Scientist: The binder covers a surface made mostly of loops on phosphoserine phosphatase RsbX from Actinomycetes, where exposed leucine, isoleucine and tyrosine side chains lie among glycines and charged residues.

The target sequence is: MRDNGRFGPIEWAVAGRPRPGEHSCGDLPIAIQIDHDAALFGVLDGLGHGPEAARAAHIAVDVLKDACDERLEVLVQLCHRMLSGTRGVAMTLARIDFSAGGLCWTGVGNVAANLAAKAISGVRISSSVRLTAGIVGYRIPEVTPAKVVPIRAGDLLVIATDGITDDHLDHIDFAASATAIAEQILVKHAKDTDDAMVLAARHRGIST

The starting minibinder, 70 residues long, is: SKRPYRFSEEELRKIFDKHLEYMENGDPDGLFDFIEEVLDELPDNPEIVYEGEDPDLQEFRDLLNRWVDR

In silico complex, binder last:
Amino acid sequence: MRDNGRFGPIEWAVAGRPRPGEHSCGDLPIAIQIDHDAALFGVLDGLGHGPEAARAAHIAVDVLKDACDERLEVLVQLCHRMLSGTRGVAMTLARIDFSAGGLCWTGVGNVAANLAAKAISGVRISSSVRLTAGIVGYRIPEVTPAKVVPIRAGDLLVIATDGITDDHLDHIDFAASATAIAEQILVKHAKDTDDAMVLAARHRGIST
Amino acid sequence: SKRPYRFSEEELRKIFDKHLEYMENGDPDGLFDFIEEVLDELPDNPEIVYEGEDPDLQEFRDLLNRWVDR
């Protein structure tokens, strides 16, 4: 899977593929502009692999598309109800408010999200989503807190499933497009044993 | 056709507790592998039966039956 676009100051791209030998991918992204003010990004990891994992992820994507302007905690609860009877998903959601320069994010399970910036020593991770234990559609904590952190021009949001190795941020080419960054992460860091998905969202700044 | 399968109450609680460990550790892949191992030891095409009143075990029965992909 490949997709890309631009929502206000945010250049984004996704890259993913099913577990080798499978036709269905249980990892799915979401990227939606909310009016002219904000964007919702996310990656969903349907439990296991194959068609049933893909079905769970697709249901979650449909719920998120339909209710995209809701608070993140509400989106998690809506997905939880609609995924009942499926394998469930791990999910991480991030909303960027363009004018406020805020990133609000939450995660359930093991879909990592990091806010990275270029540093003299290479890559600096300014913030990481705090993941709560659970499976959306089966069992989630009573509170799924969302956190707001600042996001500035030059910052890179990366959301990756566990099919991507932990060191996927060690060598980011901050001169490359979001598409090239997402593709390089997938090519270099996807595990042969799992579905793999990465979303990259690069803040290009607000034109003045 | 599906065949009913009943764990003993003690065995079902033991399996349930183990699966919670995987979730609490943020290890959905380990959970998936563990549940597959449990299901692989069952007769072909099972329907997991739990008729007790513990809501956690009722939900777990439904999880197991969803994963019996038959």

How do the two meet?

Colleague: Binder helix 1 lies against the target loop from Gly134 to Arg139. Helix 2 meets target Leu47, Gly48, His49 and Asn110, while helix 3 reaches from target Tyr138 and Arg139 across to Arg87. All these structures are models, and the binding outcomes are predicted from them rather than measured.

Scientist: What does the first trial, R66Y+W67F, do?

Colleague: It is predicted to impair binding severely. In helix 3, binder Arg66 rests against target Gly85 and Thr86, and binder Trp67 against target Leu47 and Arg87. The variant has no reliable bound position, so its contacts are unknown, and neither replacement can be blamed alone.

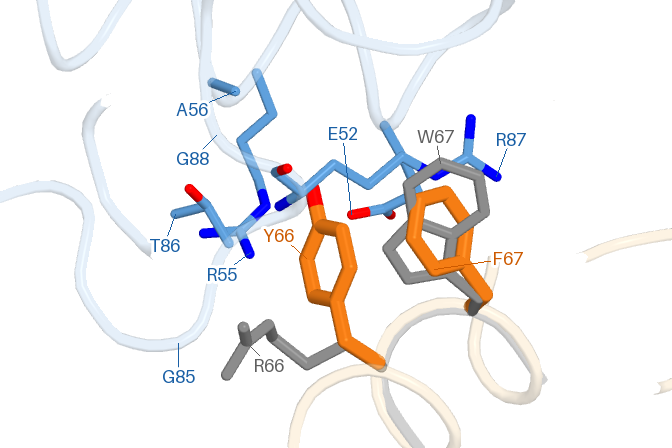
R66Y+W67F is laid onto the earlier pose, with old side chains gray, new ones orange, and target residues, including Gly85, Thr86 and Arg87, blue. The close-ups each come from a single predicted structure, whose polar contacts are dashed; the text goes by what most predictions agree on, which may be fewer bonds.

Scientist: What about E24W, in helix 1?

Colleague: Predicted binding is essentially unchanged. Binder Glu24 only grazes target Ala133, whereas tryptophan lies against both Ala133 and Arg139. The added contact brings no clear benefit, so it is not kept.

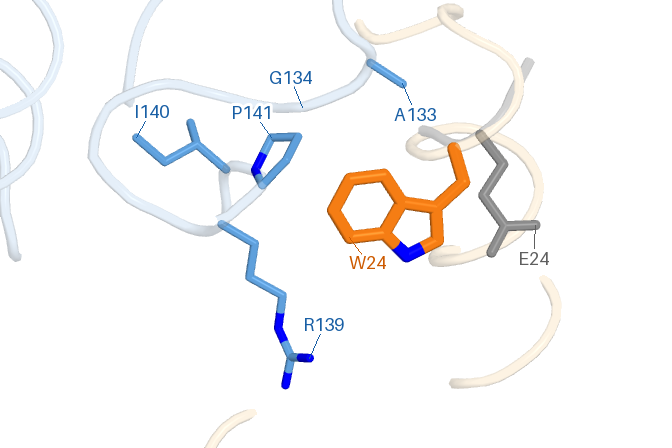
E24W is shown near target Ala133, Arg139 and Pro141.

Scientist: And H19Y+F60Y, in helices 1 and 3?

Colleague: That pair is predicted to impair binding greatly. Binder His19 sits against target Tyr138 and hydrogen-bonds to it, while binder Phe60 just brushes it. The variant cannot be placed with confidence. A larger ring at position 19 may disrupt the hydrogen bond, but the trial doesn't separate the two replacements.

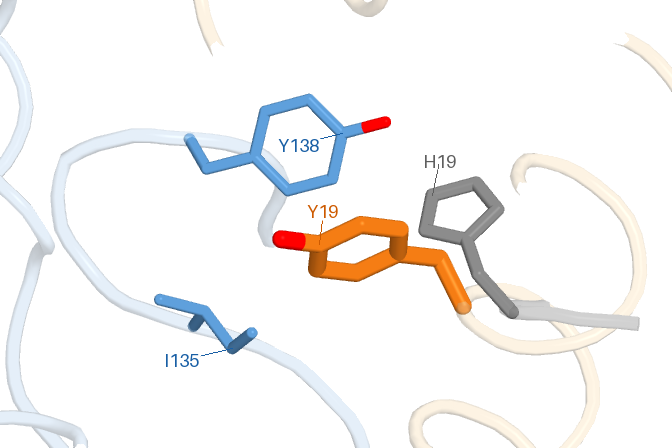
H19Y is laid onto the earlier pose beside target Ile135 and Tyr138.

Scientist: How does D29G+L31E fare in helix 2?

Colleague: A large loss of binding is predicted. Binder Asp29 sits near the like charges of target Asp162 and Asp194, and binder Leu31 lightly touches target Ile135. No dependable complex emerges for the variant. Glycine could loosen the helix, or glutamate could put a charge in greasy surroundings.

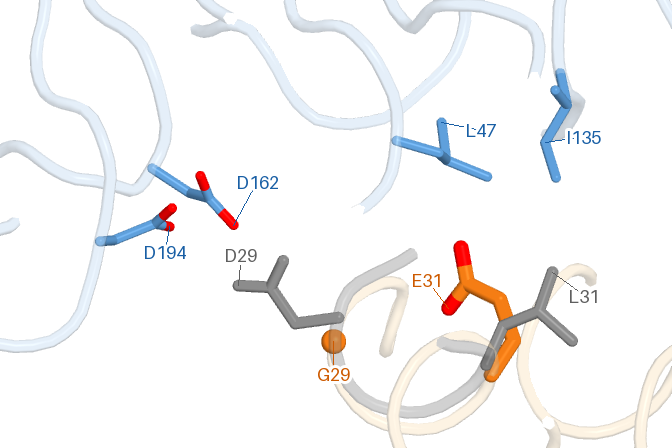
D29G+L31E is laid onto the earlier pose near target Leu47, Ile135, Asp162 and Asp194.

Scientist: What happens with W67D?

Colleague: This replacement alone is predicted to impair binding sharply, and the bound arrangement becomes uncertain. A small, charged aspartate presumably cannot supply the broad surface that tryptophan lays against target Leu47 and Arg87, even though its charge complements the arginine's.

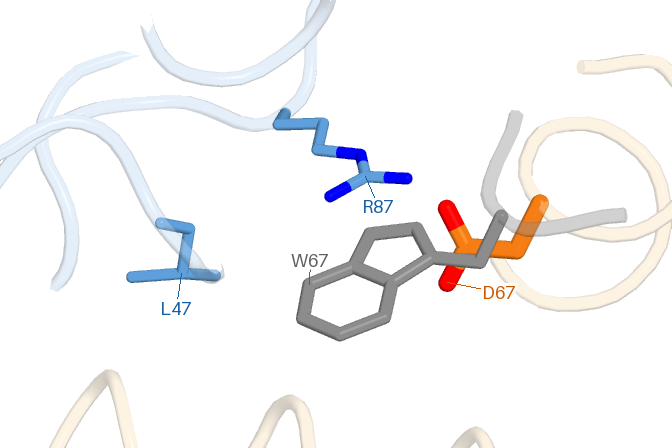
W67D is shown with target Leu47 and Arg87.

Scientist: And P28R, in helix 2?

Colleague: It too is predicted to impair binding severely, so the starting design remains the current lead. Binder Pro28 nestles against target Leu47 and Asn110, while the arginine variant has no trustworthy placement. A long, charged side chain may fit poorly here, despite the target aspartates nearby.

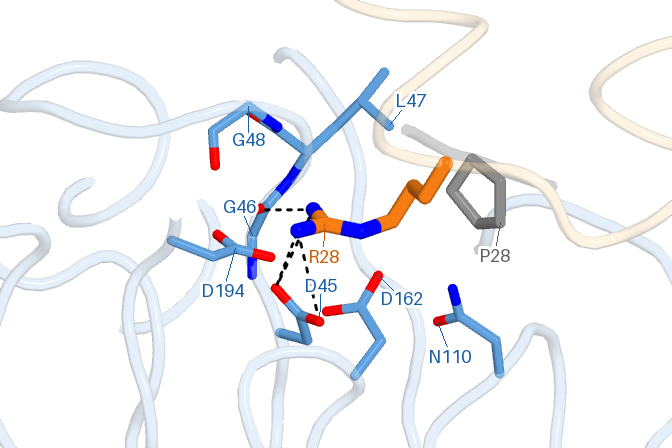
P28R is shown near target Leu47, Asn110, Asp162 and Asp194.

Scientist: What does L63Y do in helix 3?

Colleague: It is predicted to improve binding greatly, and the variant becomes the current lead. Binder Leu63 touches target Tyr138. Tyrosine keeps that contact, reaches target Arg87 and hydrogen-bonds to its backbone, so the ring and hydroxyl probably help by bridging two target loops. Elsewhere, binder Arg66 gains contact with target Ser84 and a hydrogen bond to the backbone of target Gly137. Binder Leu20 meets target Arg139, although binder Pro28 leaves target Leu47.

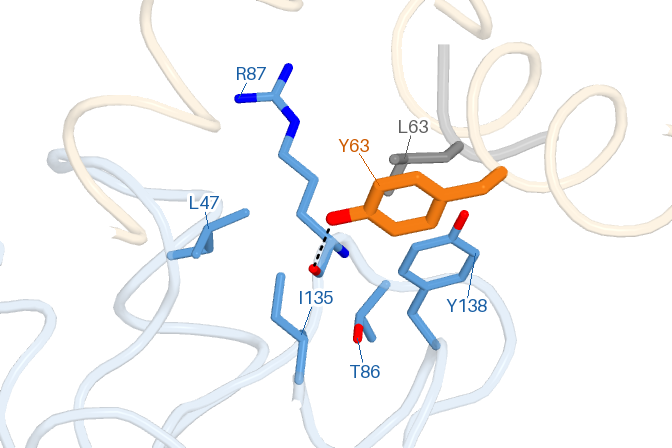
L63Y is shown with target Thr86, Arg87 and Tyr138.

Scientist: How does E24M+P28L compare with that lead?

Colleague: The pair is predicted to improve binding, and both are carried forward. Where glutamate only skims target Ala133, binder Met24 settles against Ala133 and Pro141. Binder Leu28 keeps proline's contact with target Asn110 and adds Ile135, while binder Leu20 loses target Arg139. Better nonpolar coverage is a plausible reason, though neither replacement can take the credit alone.

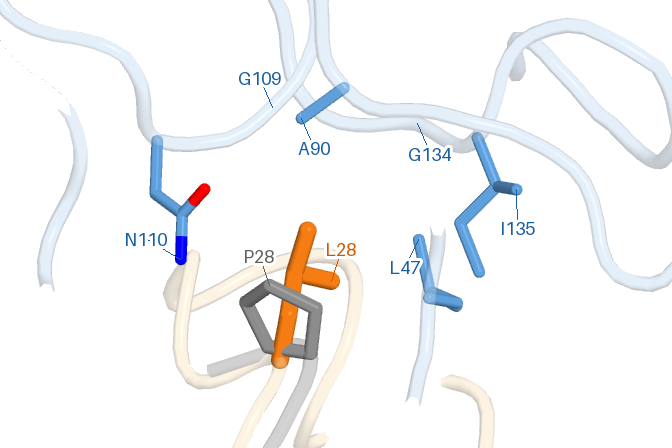
P28L is shown with target Gly109, Asn110 and Ile135.

Scientist: What about F32V, in helix 2?

Colleague: Binding is predicted to improve, so valine joins the current lead. Binder Phe32 lies against target Gly48 and His49, whereas Val32 meets target Leu47. Binder Trp67 now also reaches target Gly48, and the backbone of binder Arg66 hydrogen-bonds to target Arg87. The smaller side chain may let helix 3 settle closer.

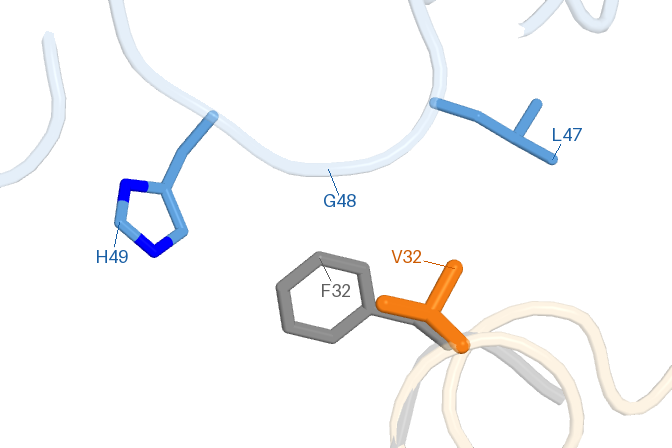
F32V is shown beside target Leu47, Gly48 and His49.

Scientist: And D69A, in the loop at the binder's end?

Colleague: The prediction hardly moves, and the lead stays. Binder Asp69 has only a glancing contact with target Arg87, and alanine has no lasting one, so this charge seems to contribute little.

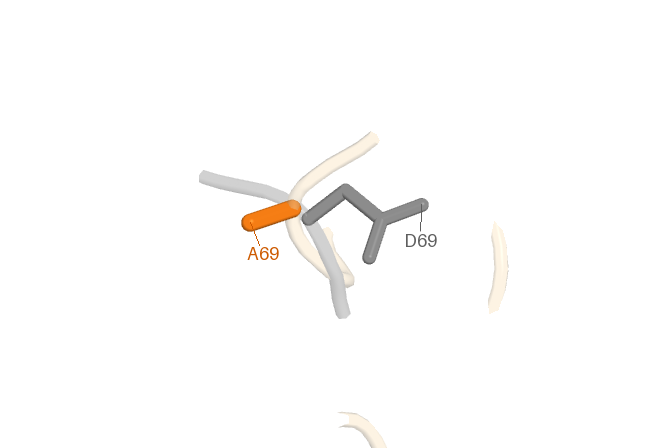
D69A is shown with no target residue close enough to draw.

Scientist: What does D56A do in helix 3?

Colleague: It leaves predicted binding about level and is not adopted. Binder Asp56 forms a salt bridge with target Arg139, which alanine scarcely reaches. Binder Glu59 also pairs with that arginine, which may make the loss tolerable.

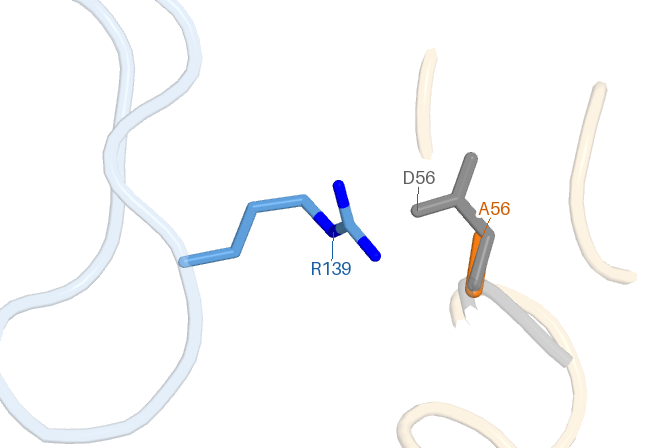
D56A is shown with target Arg139.

Scientist: How about M23G, in helix 1?

Colleague: That is predicted to impair binding. Binder Met23 fits against target Gly134, Ile135, Tyr138, Arg139 and Pro141, whereas glycine merely brushes target Ala133. Binder Phe16 also loses target Arg139, and binder Met24 loses target Ala133 and Pro141. Methionine seems to seat this part of the helix on the loop.

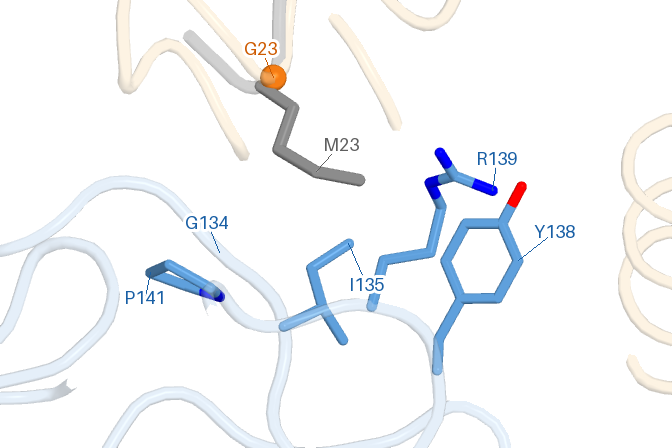
M23G is shown with target Gly134, Ile135, Tyr138, Arg139 and Pro141.

Scientist: What comes of L31V, in helix 2?

Colleague: No real change in binding is predicted, so leucine stays. In the current lead, binder Leu31 rests against target Ile135, which the shorter valine only grazes. Close contact there appears dispensable, at least with a nonpolar side chain.

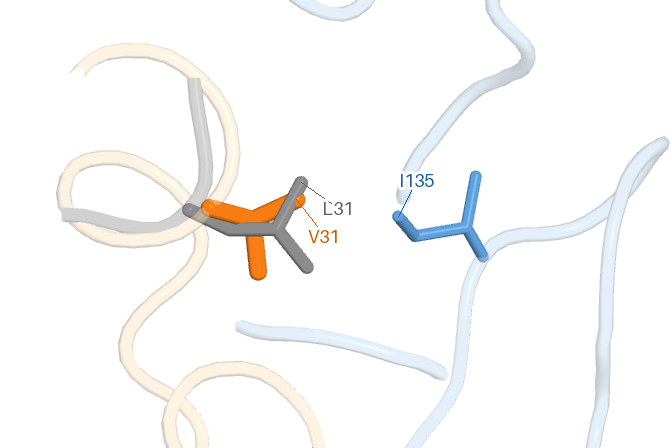
L31V is shown beside target Ile135.

Scientist: And M23F?

Colleague: Phenylalanine is predicted to impair binding, so methionine stays. The ring touches the same target residues, but binder Phe16, His19 and Leu31 lose their packing against target Arg139, Tyr138 and Ile135, respectively. Together with the glycine trial, this suggests that the site needs filling, but that a rigid ring holds neighboring side chains off the target.

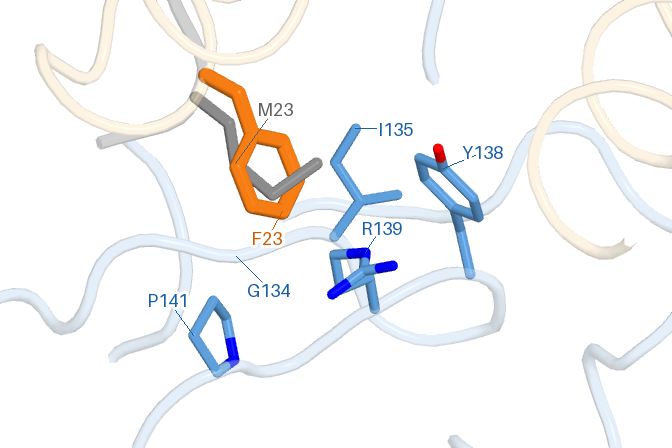
M23F is shown with target Gly134, Ile135, Tyr138, Arg139 and Pro141.

Scientist: What does D29N do in helix 2?

Colleague: Predicted binding stays much the same, and the lead is unchanged. Asparagine removes the negative charge near target Asp162 and Asp194 and hydrogen-bonds to Asp162. That looks favorable, so the contacts don't explain the lack of gain.

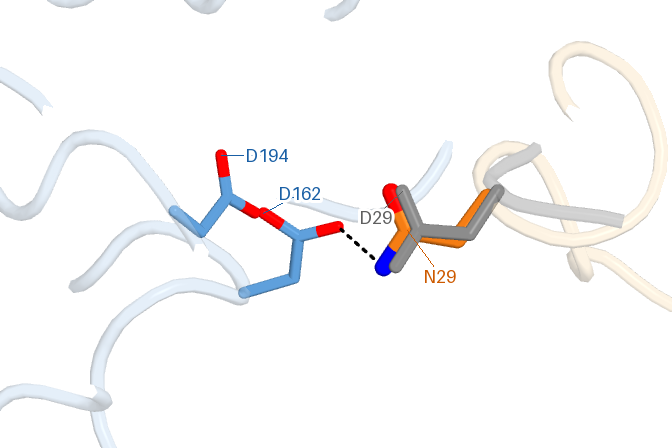
D29N is shown with target Asp162 and Asp194.

Scientist: And D29A?

Colleague: It is also predicted to be about neutral and is not kept. Alanine drops the charge and hardly meets target Asp162, while binder Val32 gains contact with target Gly48. The repulsion apparently costs little. Losing that charge is therefore unlikely to explain D29G+L31E, although that trial uses an earlier lead.

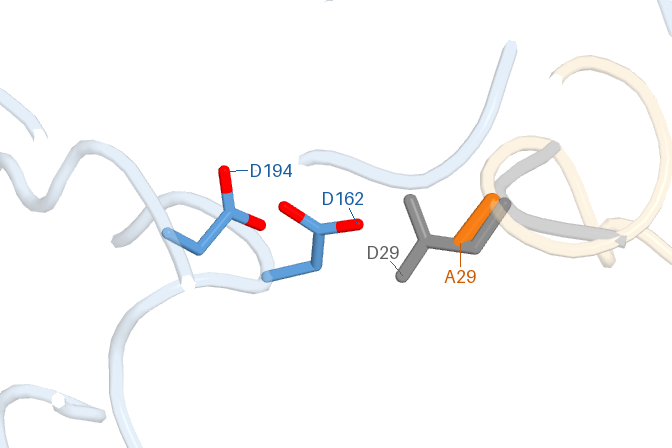
D29A is shown with target Asp162 and Asp194.

Scientist: Which design ranks best overall?

Colleague: The one carrying E24M+P28L+F32V+L63Y. Together these replacements are predicted to improve binding greatly over the start, and the interface is modelled with confidence.

Its sequence is: SKRPYRFSEEELRKIFDKHLEYMMNGDLDGLVDFIEEVLDELPDNPEIVYEGEDPDLQEFRDYLNRWVDR

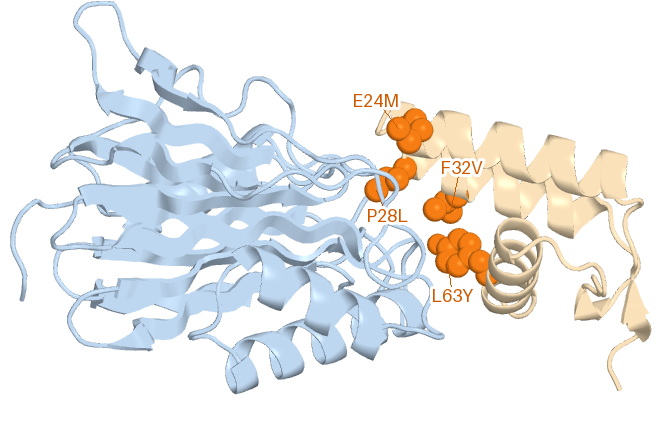
The whole final complex is shown with the target pale blue, the binder pale orange, and side chains that differ from the start as orange spheres.

Scientist: So what does this target want from a binder?

Colleague: The predictions favor well-fitted nonpolar contact with its loops, supported by hydrogen bonds to their backbone. On binder helix 3, that means tyrosine at 63 to bridge target Arg87 and Tyr138, and tryptophan at 67 over target Leu47 and Arg87. On helix 1, they favor flexible methionine at 23, and on helix 2, compact valine over phenylalanine at 32. Binder Met24 and Leu28 are favored as a pair. Keeping binder His19 and Arg66 is prudent, though the evidence comes only from paired replacements.

They disfavor aspartate at binder position 67, arginine at 28, glycine or phenylalanine at 23, and D29G+L31E. Removing the negative charge at 29, 56 or 69 makes little predicted difference, so shape appears to matter more here than fine-tuning those charges.